# Minibinder variants against a bacterial helix-turn-helix domain protein

The target is a helix-turn-helix domain protein from bacteria.

Target sequence: MSHRQELESARFAYDGLERVIHEKARLGILTSLATNAEGLRFAELKQLCALTDGNLNRHLRALAEAQLVVVDKVGEGRGSTTSVQLTEIGRQRFLEYLDELQRVVSDARPATQRLAPQS

Starting binder sequence: SNISLKELRRRLEESFEAMMSDDENPRELAMALAASQVLVYFVSFTPKDQKELVEILEKQKEINRKQGYTEQSEFLKKLIAALKKIIAELAAQ

Structure prediction before any mutation:
């Protein structure tokens, strides 16, 4: 009889690492929005995340399609600007993603580090 | 949901260790995670805990600088600058 009692089914599946969030630039975008509850303009977000126009547009399209952000035009005509906000659901899913990523970091710790006594 | 400074400190200690990886992928993930968690939770801390968090980051920045981990030291420098700006903005209210 094999030793199957200790199998942690799906321990390394990391189901909480949502693919749409798991990207370096998207982490920067979501963090910036999470700390600016009223949203950010496109130019501000571009500067904070050090992205090009095309790259930021591509990421925002993907995040909006996943309902994590809302992208709105503010103003009219030549004076209009683009504003981006994190949705309520987007904030919740982002925090869940951060918790899961913390588990990845914790799991990667070297086994050589013996910590507290077991008993 | 919010976490305590004690819990964030524990998470950061693990991230600081991971930032020393020779592999770019684990290192970048640890930096992104540390920045995201610090920035998201910082405003919810008391002024005393905010100051203590900055001190934790300053200490780690100096450790990384002395050990020659320039990328990690510069990352922490930028994160600390962002937090000090937030503190100044809160004080101006």
């Amino acid at each position: 009889m094999s030793h199957r009692q200790e199998l942690e089914s799906a321990r390394f599946a990391y189901d909480g690492l949502e693919r749409v969030i798991h990207e370096k630039a998207r982490l920067g975008i979501l963090t910036s929005l999470a700390t600016n509850a009223e949203g950010l303009r496109f130019a501000e977000l571009k500067q904070l995340c050090a992205l090009t126009d095309g790259n930021l547009n591509r990421h925002l399209r993907a995040l909006a399609e996943a309902q994590l952000v809302v992208v709105d035009k503010v103003g009219e005509g030549r004076g209009s600007t683009t504003s981006v906000q994190l949705t309520e659901i987007g904030r919740q899913r982002f925090l869940e993603y951060l918790d899961e990523l913390q588990r990845v970091v914790s799991d990667a710790r070297p086994a050589t580090q013996r910590l507290a006594p077991q008993s | 949901s919010n976490i305590s400074l004690k819990e964030l400190r524990r998470r950061l200690e693990e991230s600081f260790e991971a930032m020393m990886s020779d592999d770019e992928n684990p290192r970048e993930l640890a930096m992104a995670l540390a920045a995201s968690q610090v920035l998201v939770y910082f405003v919810s801390f008391t002024p005393k805990d905010q100051k203590e968090l900055v001190e934790i980051l300053e200490k780690q920045k100096e450790i990384n600088r002395k050990q020659g981990y320039t990328e990690q030291s510069e990352f922490l420098k930028k994160l600390i600058a962002a937090l000090k700006k937030i503190i100044a903005e809160l004080a101006a209210q």

All structures here are predicted, and every binding outcome is computed from their interfaces rather than measured.

## Binder helix 1 and its surroundings

The first variant carries L29→Y + L33→W, two swaps in binder helix 2. Its parent, the starting design, cannot be placed reliably on the target, so neither leucine has contacts to describe. The variant should bind less avidly than the parent, and both leucines stay. The larger aromatic side chains also give no dependable binding mode, so the structures cannot explain the loss or assign it to either swap.

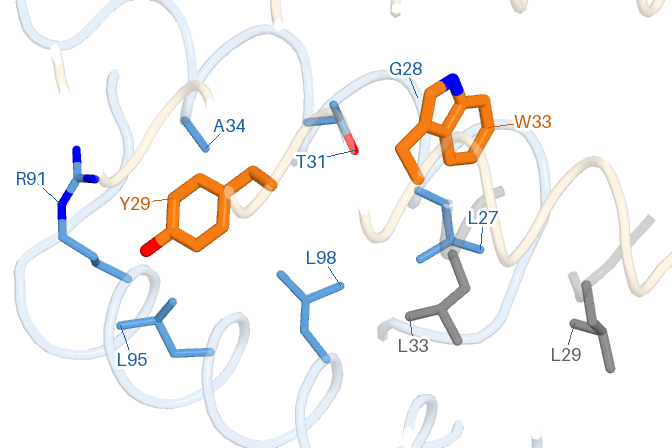
L29→Y + L33→W near target L27, T31, L95 and L98, with old side chains in gray, new ones in orange and target residues in blue. Dashes in these pictures mark polar contacts in a single prediction; some don't hold up in repeat predictions, and the text doesn't count them.

A18→V enlarges an alanine in binder helix 1, whose contacts are likewise unknown. The swap appears to improve predicted binding greatly, and this variant becomes the parent. The binder now takes up a defined position, with V18 against target V105 and R109. Valine's two extra methyl groups probably fill a space between the target's valine and the hydrocarbon stem of its arginine.

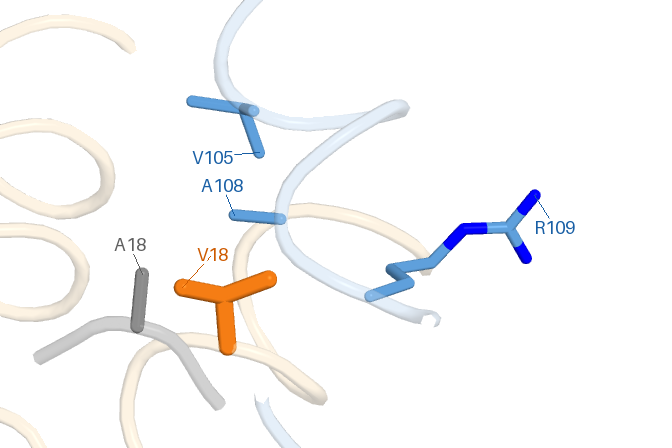
A18→V beside target V105, A108 and R109.

I86→L changes a residue in binder helix 4 that has no consistent contact with the target. The mutation is predicted to compromise affinity and is dropped. Leucine makes no lasting contact either. Its different branching might alter packing within the binder, but the interface offers no explanation.

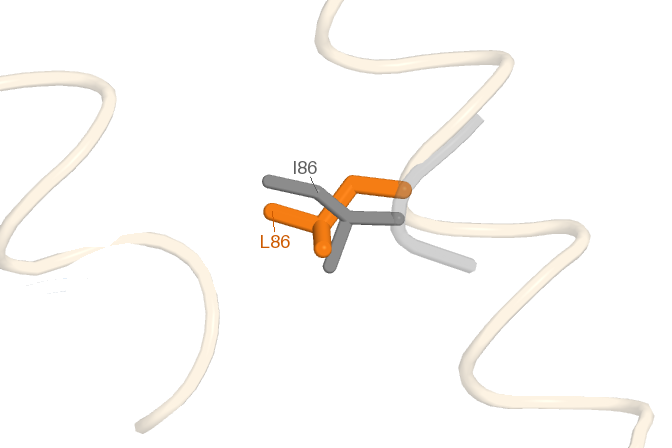
I86→L, with no target residue near enough to show.

E14→Q removes a charge from binder helix 1. The glutamate hydrogen-bonds to target Q102 and S106, rests against S106 and R109, and forms a salt bridge with R109. Per the model, the swap probably impairs recognition severely, so E14 stays. Glutamine keeps the bond to target Q102 and still touches R109, but loses the salt bridge and all contact with S106. Binder Q37 also comes off target L98. Since the two side chains are nearly the same size, the negative charge is the likely requirement.

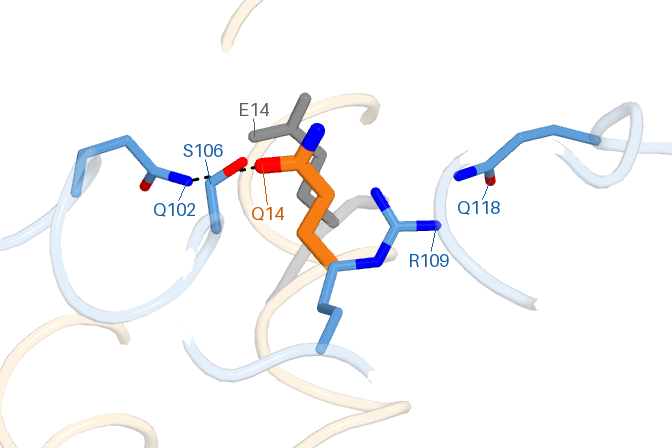
E14→Q among target Q102, S106 and R109.

E17→F replaces another helix 1 glutamate, which lies against target R109 and pairs with its charge. The expected result is a large loss of affinity, and the parent is unchanged. The phenyl ring touches target R109 and reaches Q113, but cannot form a salt bridge. Extra nonpolar surface seems a poor substitute for an acid beside this arginine.

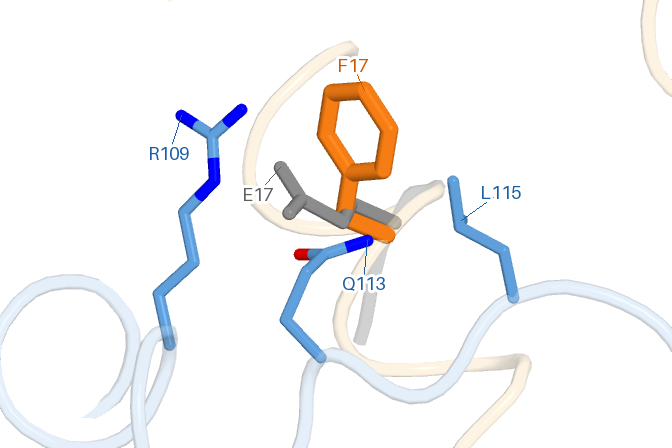
E17→F with target R109, Q113 and L115.

N25→D adds a negative charge at the beginning of binder helix 2, where the asparagine has no regular partner on the target. The binder with this swap should bind less avidly than the parent, which keeps N25. Aspartate finds no partner either, while binder E17 stops packing against target R109. The effect may be indirect, through a small shift between the binder's first two helices.

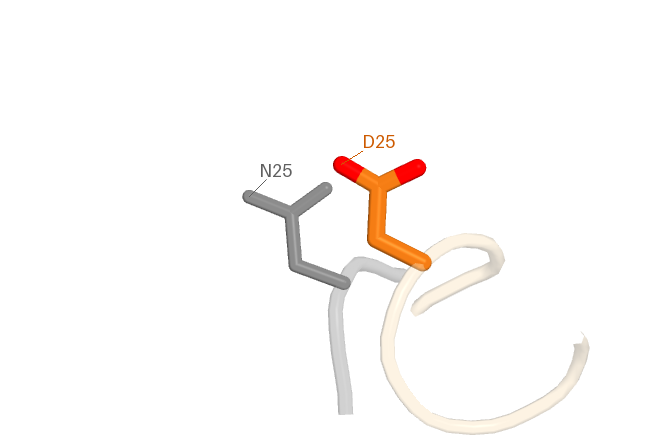
N25→D, with no target residue within drawing range.

## Binder helix 2 and the edge near target R109

A35→Y puts a large aromatic side chain into binder helix 2, at an alanine that does not steadily engage the target. In the prediction it appears to improve binding, and it joins A18→V in the parent. The tyrosine makes no persistent target contact, so the contacts do not account for the gain. It may help to brace the binder's own helices.

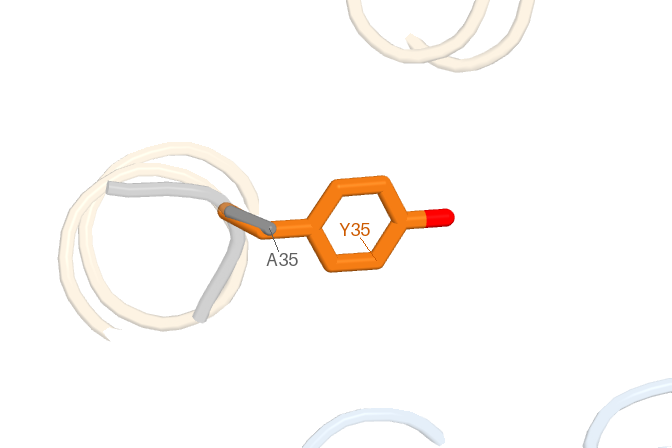
A35→Y, with no target residue close enough to appear.

E17→D + S21→N shortens the binder glutamate that lies against target R109 and P110 and salt-bridges to R109. It also replaces a loop serine that only grazes target P110. The double mutation lowers computed affinity and is set aside. D17 still touches target R109 but loses the salt bridge and P110. N21 remains at the fringe of target P110, and binder L29 gains a contact with target V105. Aspartate's shorter reach is a plausible cause, although the swaps are not separated.

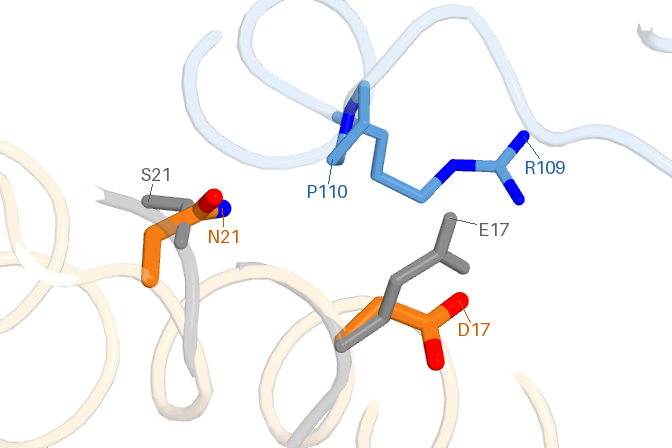
E17→D + S21→N next to target R109 and P110.

E17→D + L39→I pairs the same shortening with a swap in binder helix 2, where L39 rests on target T31. Per the model, the pair probably impairs recognition, and neither swap is kept. This time D17 holds the salt bridge to target R109 but loses the packing against R109 and P110. I39 touches target T31 and T35, while binder S36 loses its contact with target L98. Both aspartate variants keep only part of what glutamate does, which suggests that length matters, though neither tests E17→D alone.

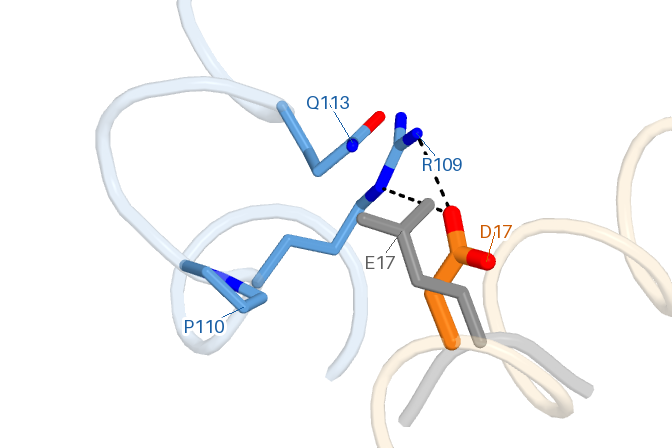
The E17→D swap with target R109, P110 and Q113.

I86→L returns, now in the parent that carries Y35, where the isoleucine still has no stable target contact. The prediction this time is probably no real difference, and I86 is retained. Leucine again stays out of the interface. Together with the earlier loss, this suggests that a conservative swap's effect can depend on the rest of the binder.

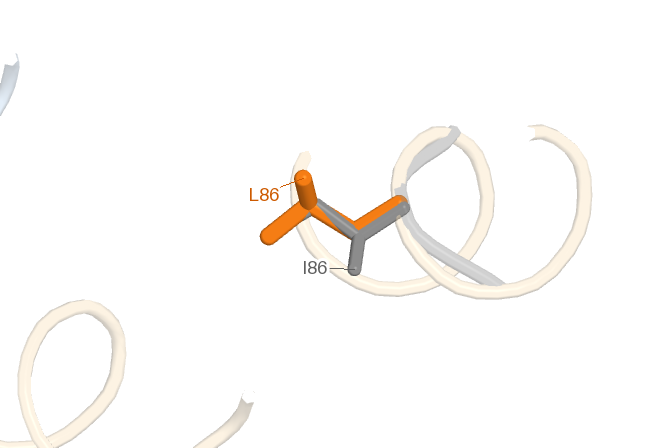
I86→L in the Y35 parent, with no target residue near enough to draw.

L33→E puts an acid into binder helix 2, where the leucine nestles among target L98, L101, Q102 and V105. This binder should bind far less avidly than the parent, and the swap is discarded. The variant can no longer be positioned on the target with confidence. The patch is mostly hydrophobic, and burying a carboxylate there would probably strip away its water without supplying a positive partner.

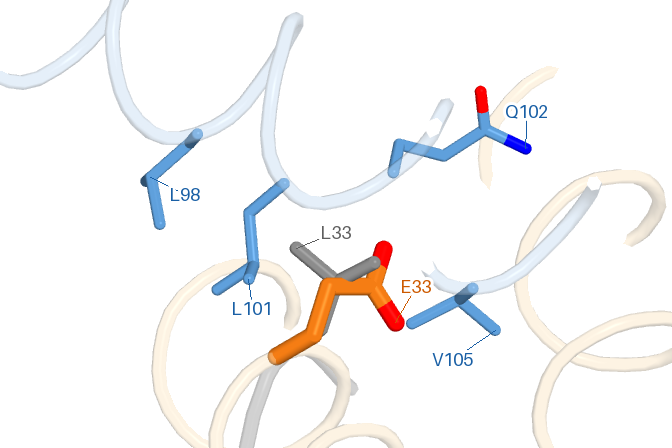
L33→E facing target L98, L101, Q102 and V105.

A30→V enlarges a helix 2 alanine that sits against target V105. The swap appears to impair modelled binding, so the parent keeps A30. The new valine only brushes target V105, and binder V18 loses its contact with that residue, although binder R11 gains a backbone hydrogen bond with target Q102. The exchange that helps at position 18 probably crowds an already close fit here.

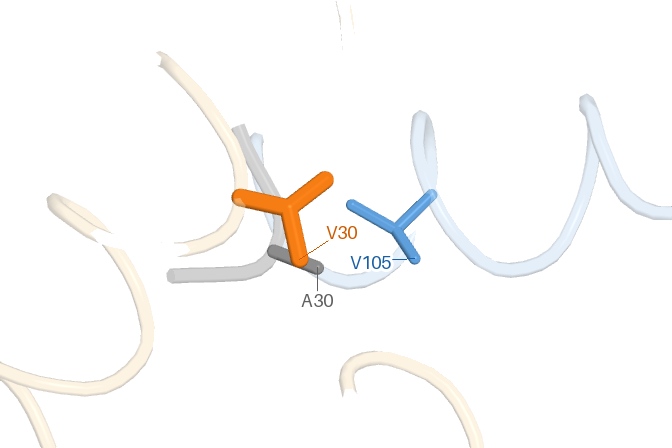
A30→V opposite target V105.

## The faces of binder helices 2 and 4

V43→M lengthens a side chain late in binder helix 2, where the valine makes no sustained contact with the target. The mutation is predicted to leave affinity about where it is, and it is not carried forward. Methionine does not engage the target either, which probably explains why its extra reach makes little difference.

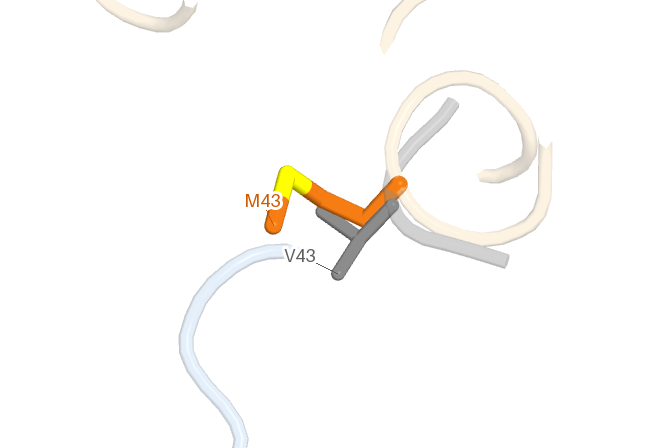
V43→M, with no target residue close enough to include.

F42→S + E89→R removes an aromatic ring from binder helix 2 and reverses a charge in helix 4. Neither original residue touches the target consistently. Per the model, the pair probably enhances recognition, and both swaps enter the parent. R89 hydrogen-bonds to target N36 and to the backbone of T35, while S42 has no regular target partner. Binder V40 now meets target T31 and A34, and binder V43 meets target T35. Arginine's long reach and hydrogen-bond donors suit this polar helix end, and the small serine may let helix 2 settle closer. Neither swap is tested alone, so the gain belongs to the pair.

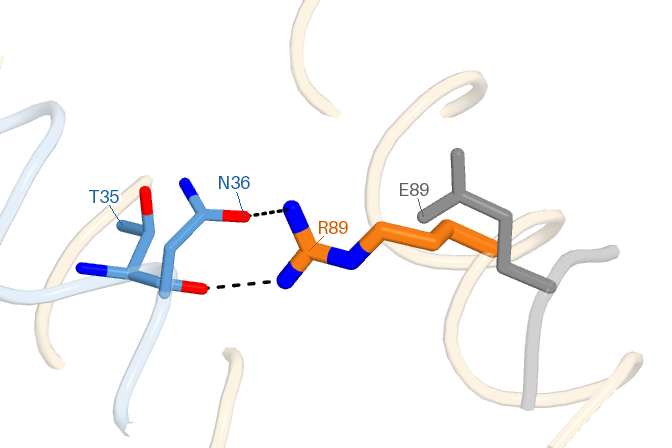
The E89→R swap beside target T35 and N36.

E28→W replaces a glutamate early in binder helix 2 that only skims target K24. Predicted affinity is probably much the same, and E28 stays. The tryptophan lies against target K24, and binder Y35 picks up a contact with target T31. Packing along the lysine may simply offset the loss of a weak charge attraction, so added contacts need not mean a better design.

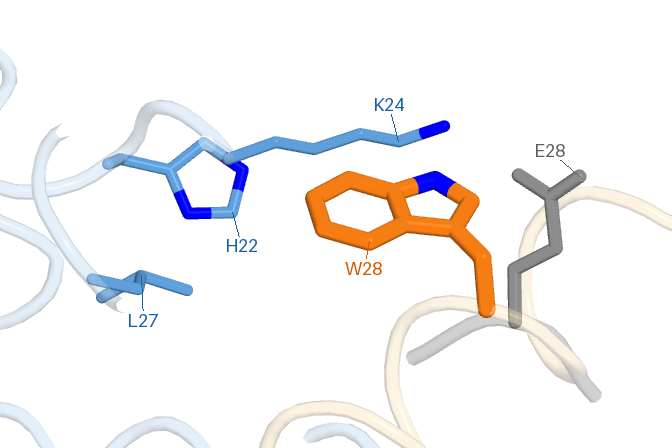
E28→W near target H22, K24 and L27.

L39→P + I86→H changes two hydrophobic binder residues: L39 rests on target T31, and in this parent I86 touches target T35. The variant should bind far less avidly, and both swaps are dropped. No reliable binding mode remains. Proline lacks the backbone NH that a helix needs and may distort helix 2, while histidine brings a polar ring to a nonpolar position. Either or both could be responsible.

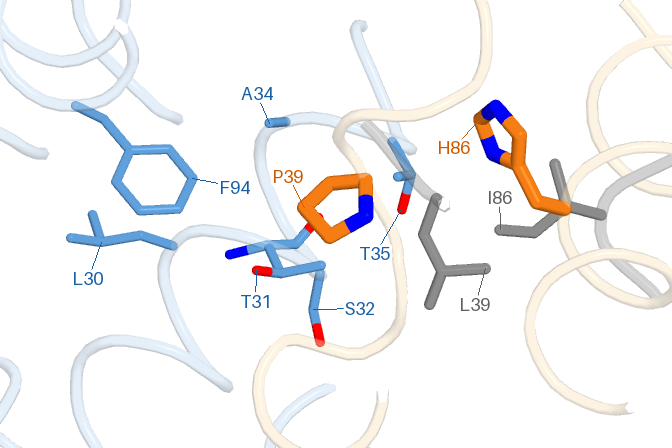
L39→P + I86→H laid onto the parent's pose, near target T31, A34, T35 and F94.

Y41→L trades a helix 2 tyrosine, which leans on target L95, for a smaller aliphatic residue. The swap appears to have essentially no effect on computed binding, and the parent keeps Y41. Leucine makes no lasting target contact, and binder E14 no longer packs against target S106. The ring's contact with target L95 therefore seems to contribute little.

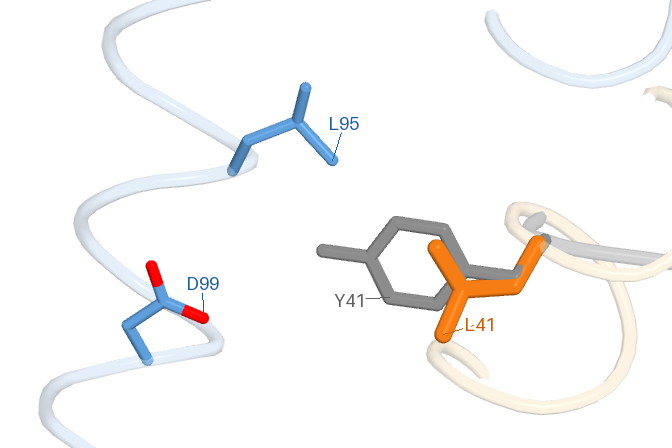
Y41→L with target L95 and D99.

V43→P alters the helix 2 valine that now sits against target T35. The mutation sharply compromises predicted affinity and is not kept. The variant has no trustworthy placement on the target. Methionine is tolerated here in an earlier parent, so proline's disturbance of the helical backbone is a likelier cause than a strict need for valine, although that parent lacks this contact.

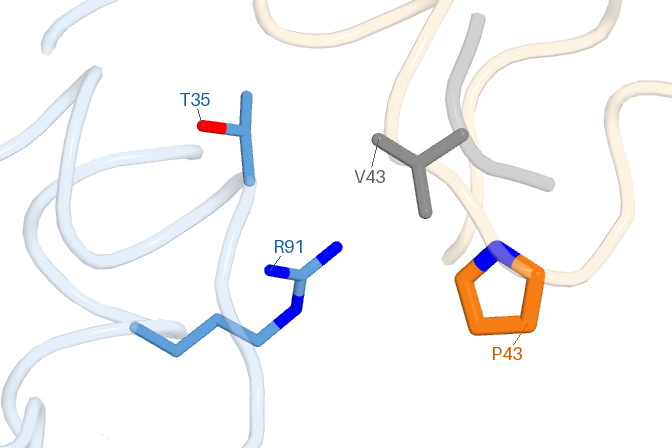
V43→P laid onto the parent's pose, beside target T35 and R91.

L29→M puts a more flexible side chain into binder helix 2, where the leucine touches target L101. Per the model, it probably leaves recognition intact, and the parent stands. Methionine keeps the contact with target L101, and binder E17 regains a salt bridge to target R109 that this parent lacks. Similar size and hydrophobicity probably let the two residues do the same job.

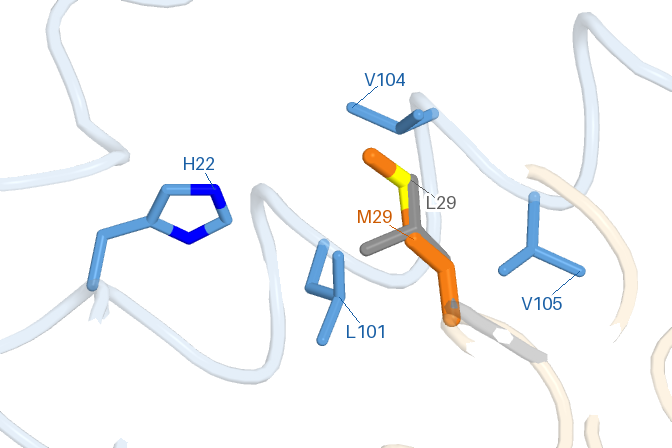
L29→M among target H22, L101, V104 and V105.

## The whole interface

The best design overall carries A18→V + A35→Y + F42→S + E89→R. It is predicted to bind far better than the start, with a confidently modelled interface.

Final sequence: SNISLKELRRRLEESFEVMMSDDENPRELAMALAYSQVLVYSVSFTPKDQKELVEILEKQKEINRKQGYTEQSEFLKKLIAALKKIIARLAAQ

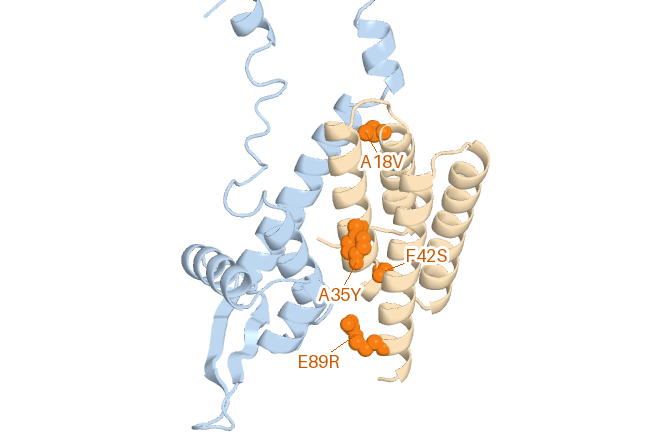
The final complex, with the target in pale blue, the binder in pale orange and the side chains that differ from the start as orange spheres.

The predictions favor closely fitted nonpolar side chains over target L98, L101 and V105. On the binder, that means valine at 18, leucine at 33, a small alanine at 30, and leucine or methionine at 29. Beside this patch, they favor glutamate at binder 14, for target Q102, S106 and R109, and at binder 17, where it lies along target R109 and P110 even without a steady salt bridge.

Around target T31, A34 and T35, the favored design packs binder L39, V40, V43 and I86, while R89 supplies hydrogen bonds to target T35 and N36. That arginine is supported only together with binder S42. Binder Y35 is also favored, for reasons the contacts do not show.

The predictions argue against a negative charge at binder 33, extra bulk at 30, loss of the acid at 14 or 17, and new prolines within helix 2. Shortening E17 also looks unfavorable, though it is seen only alongside other swaps.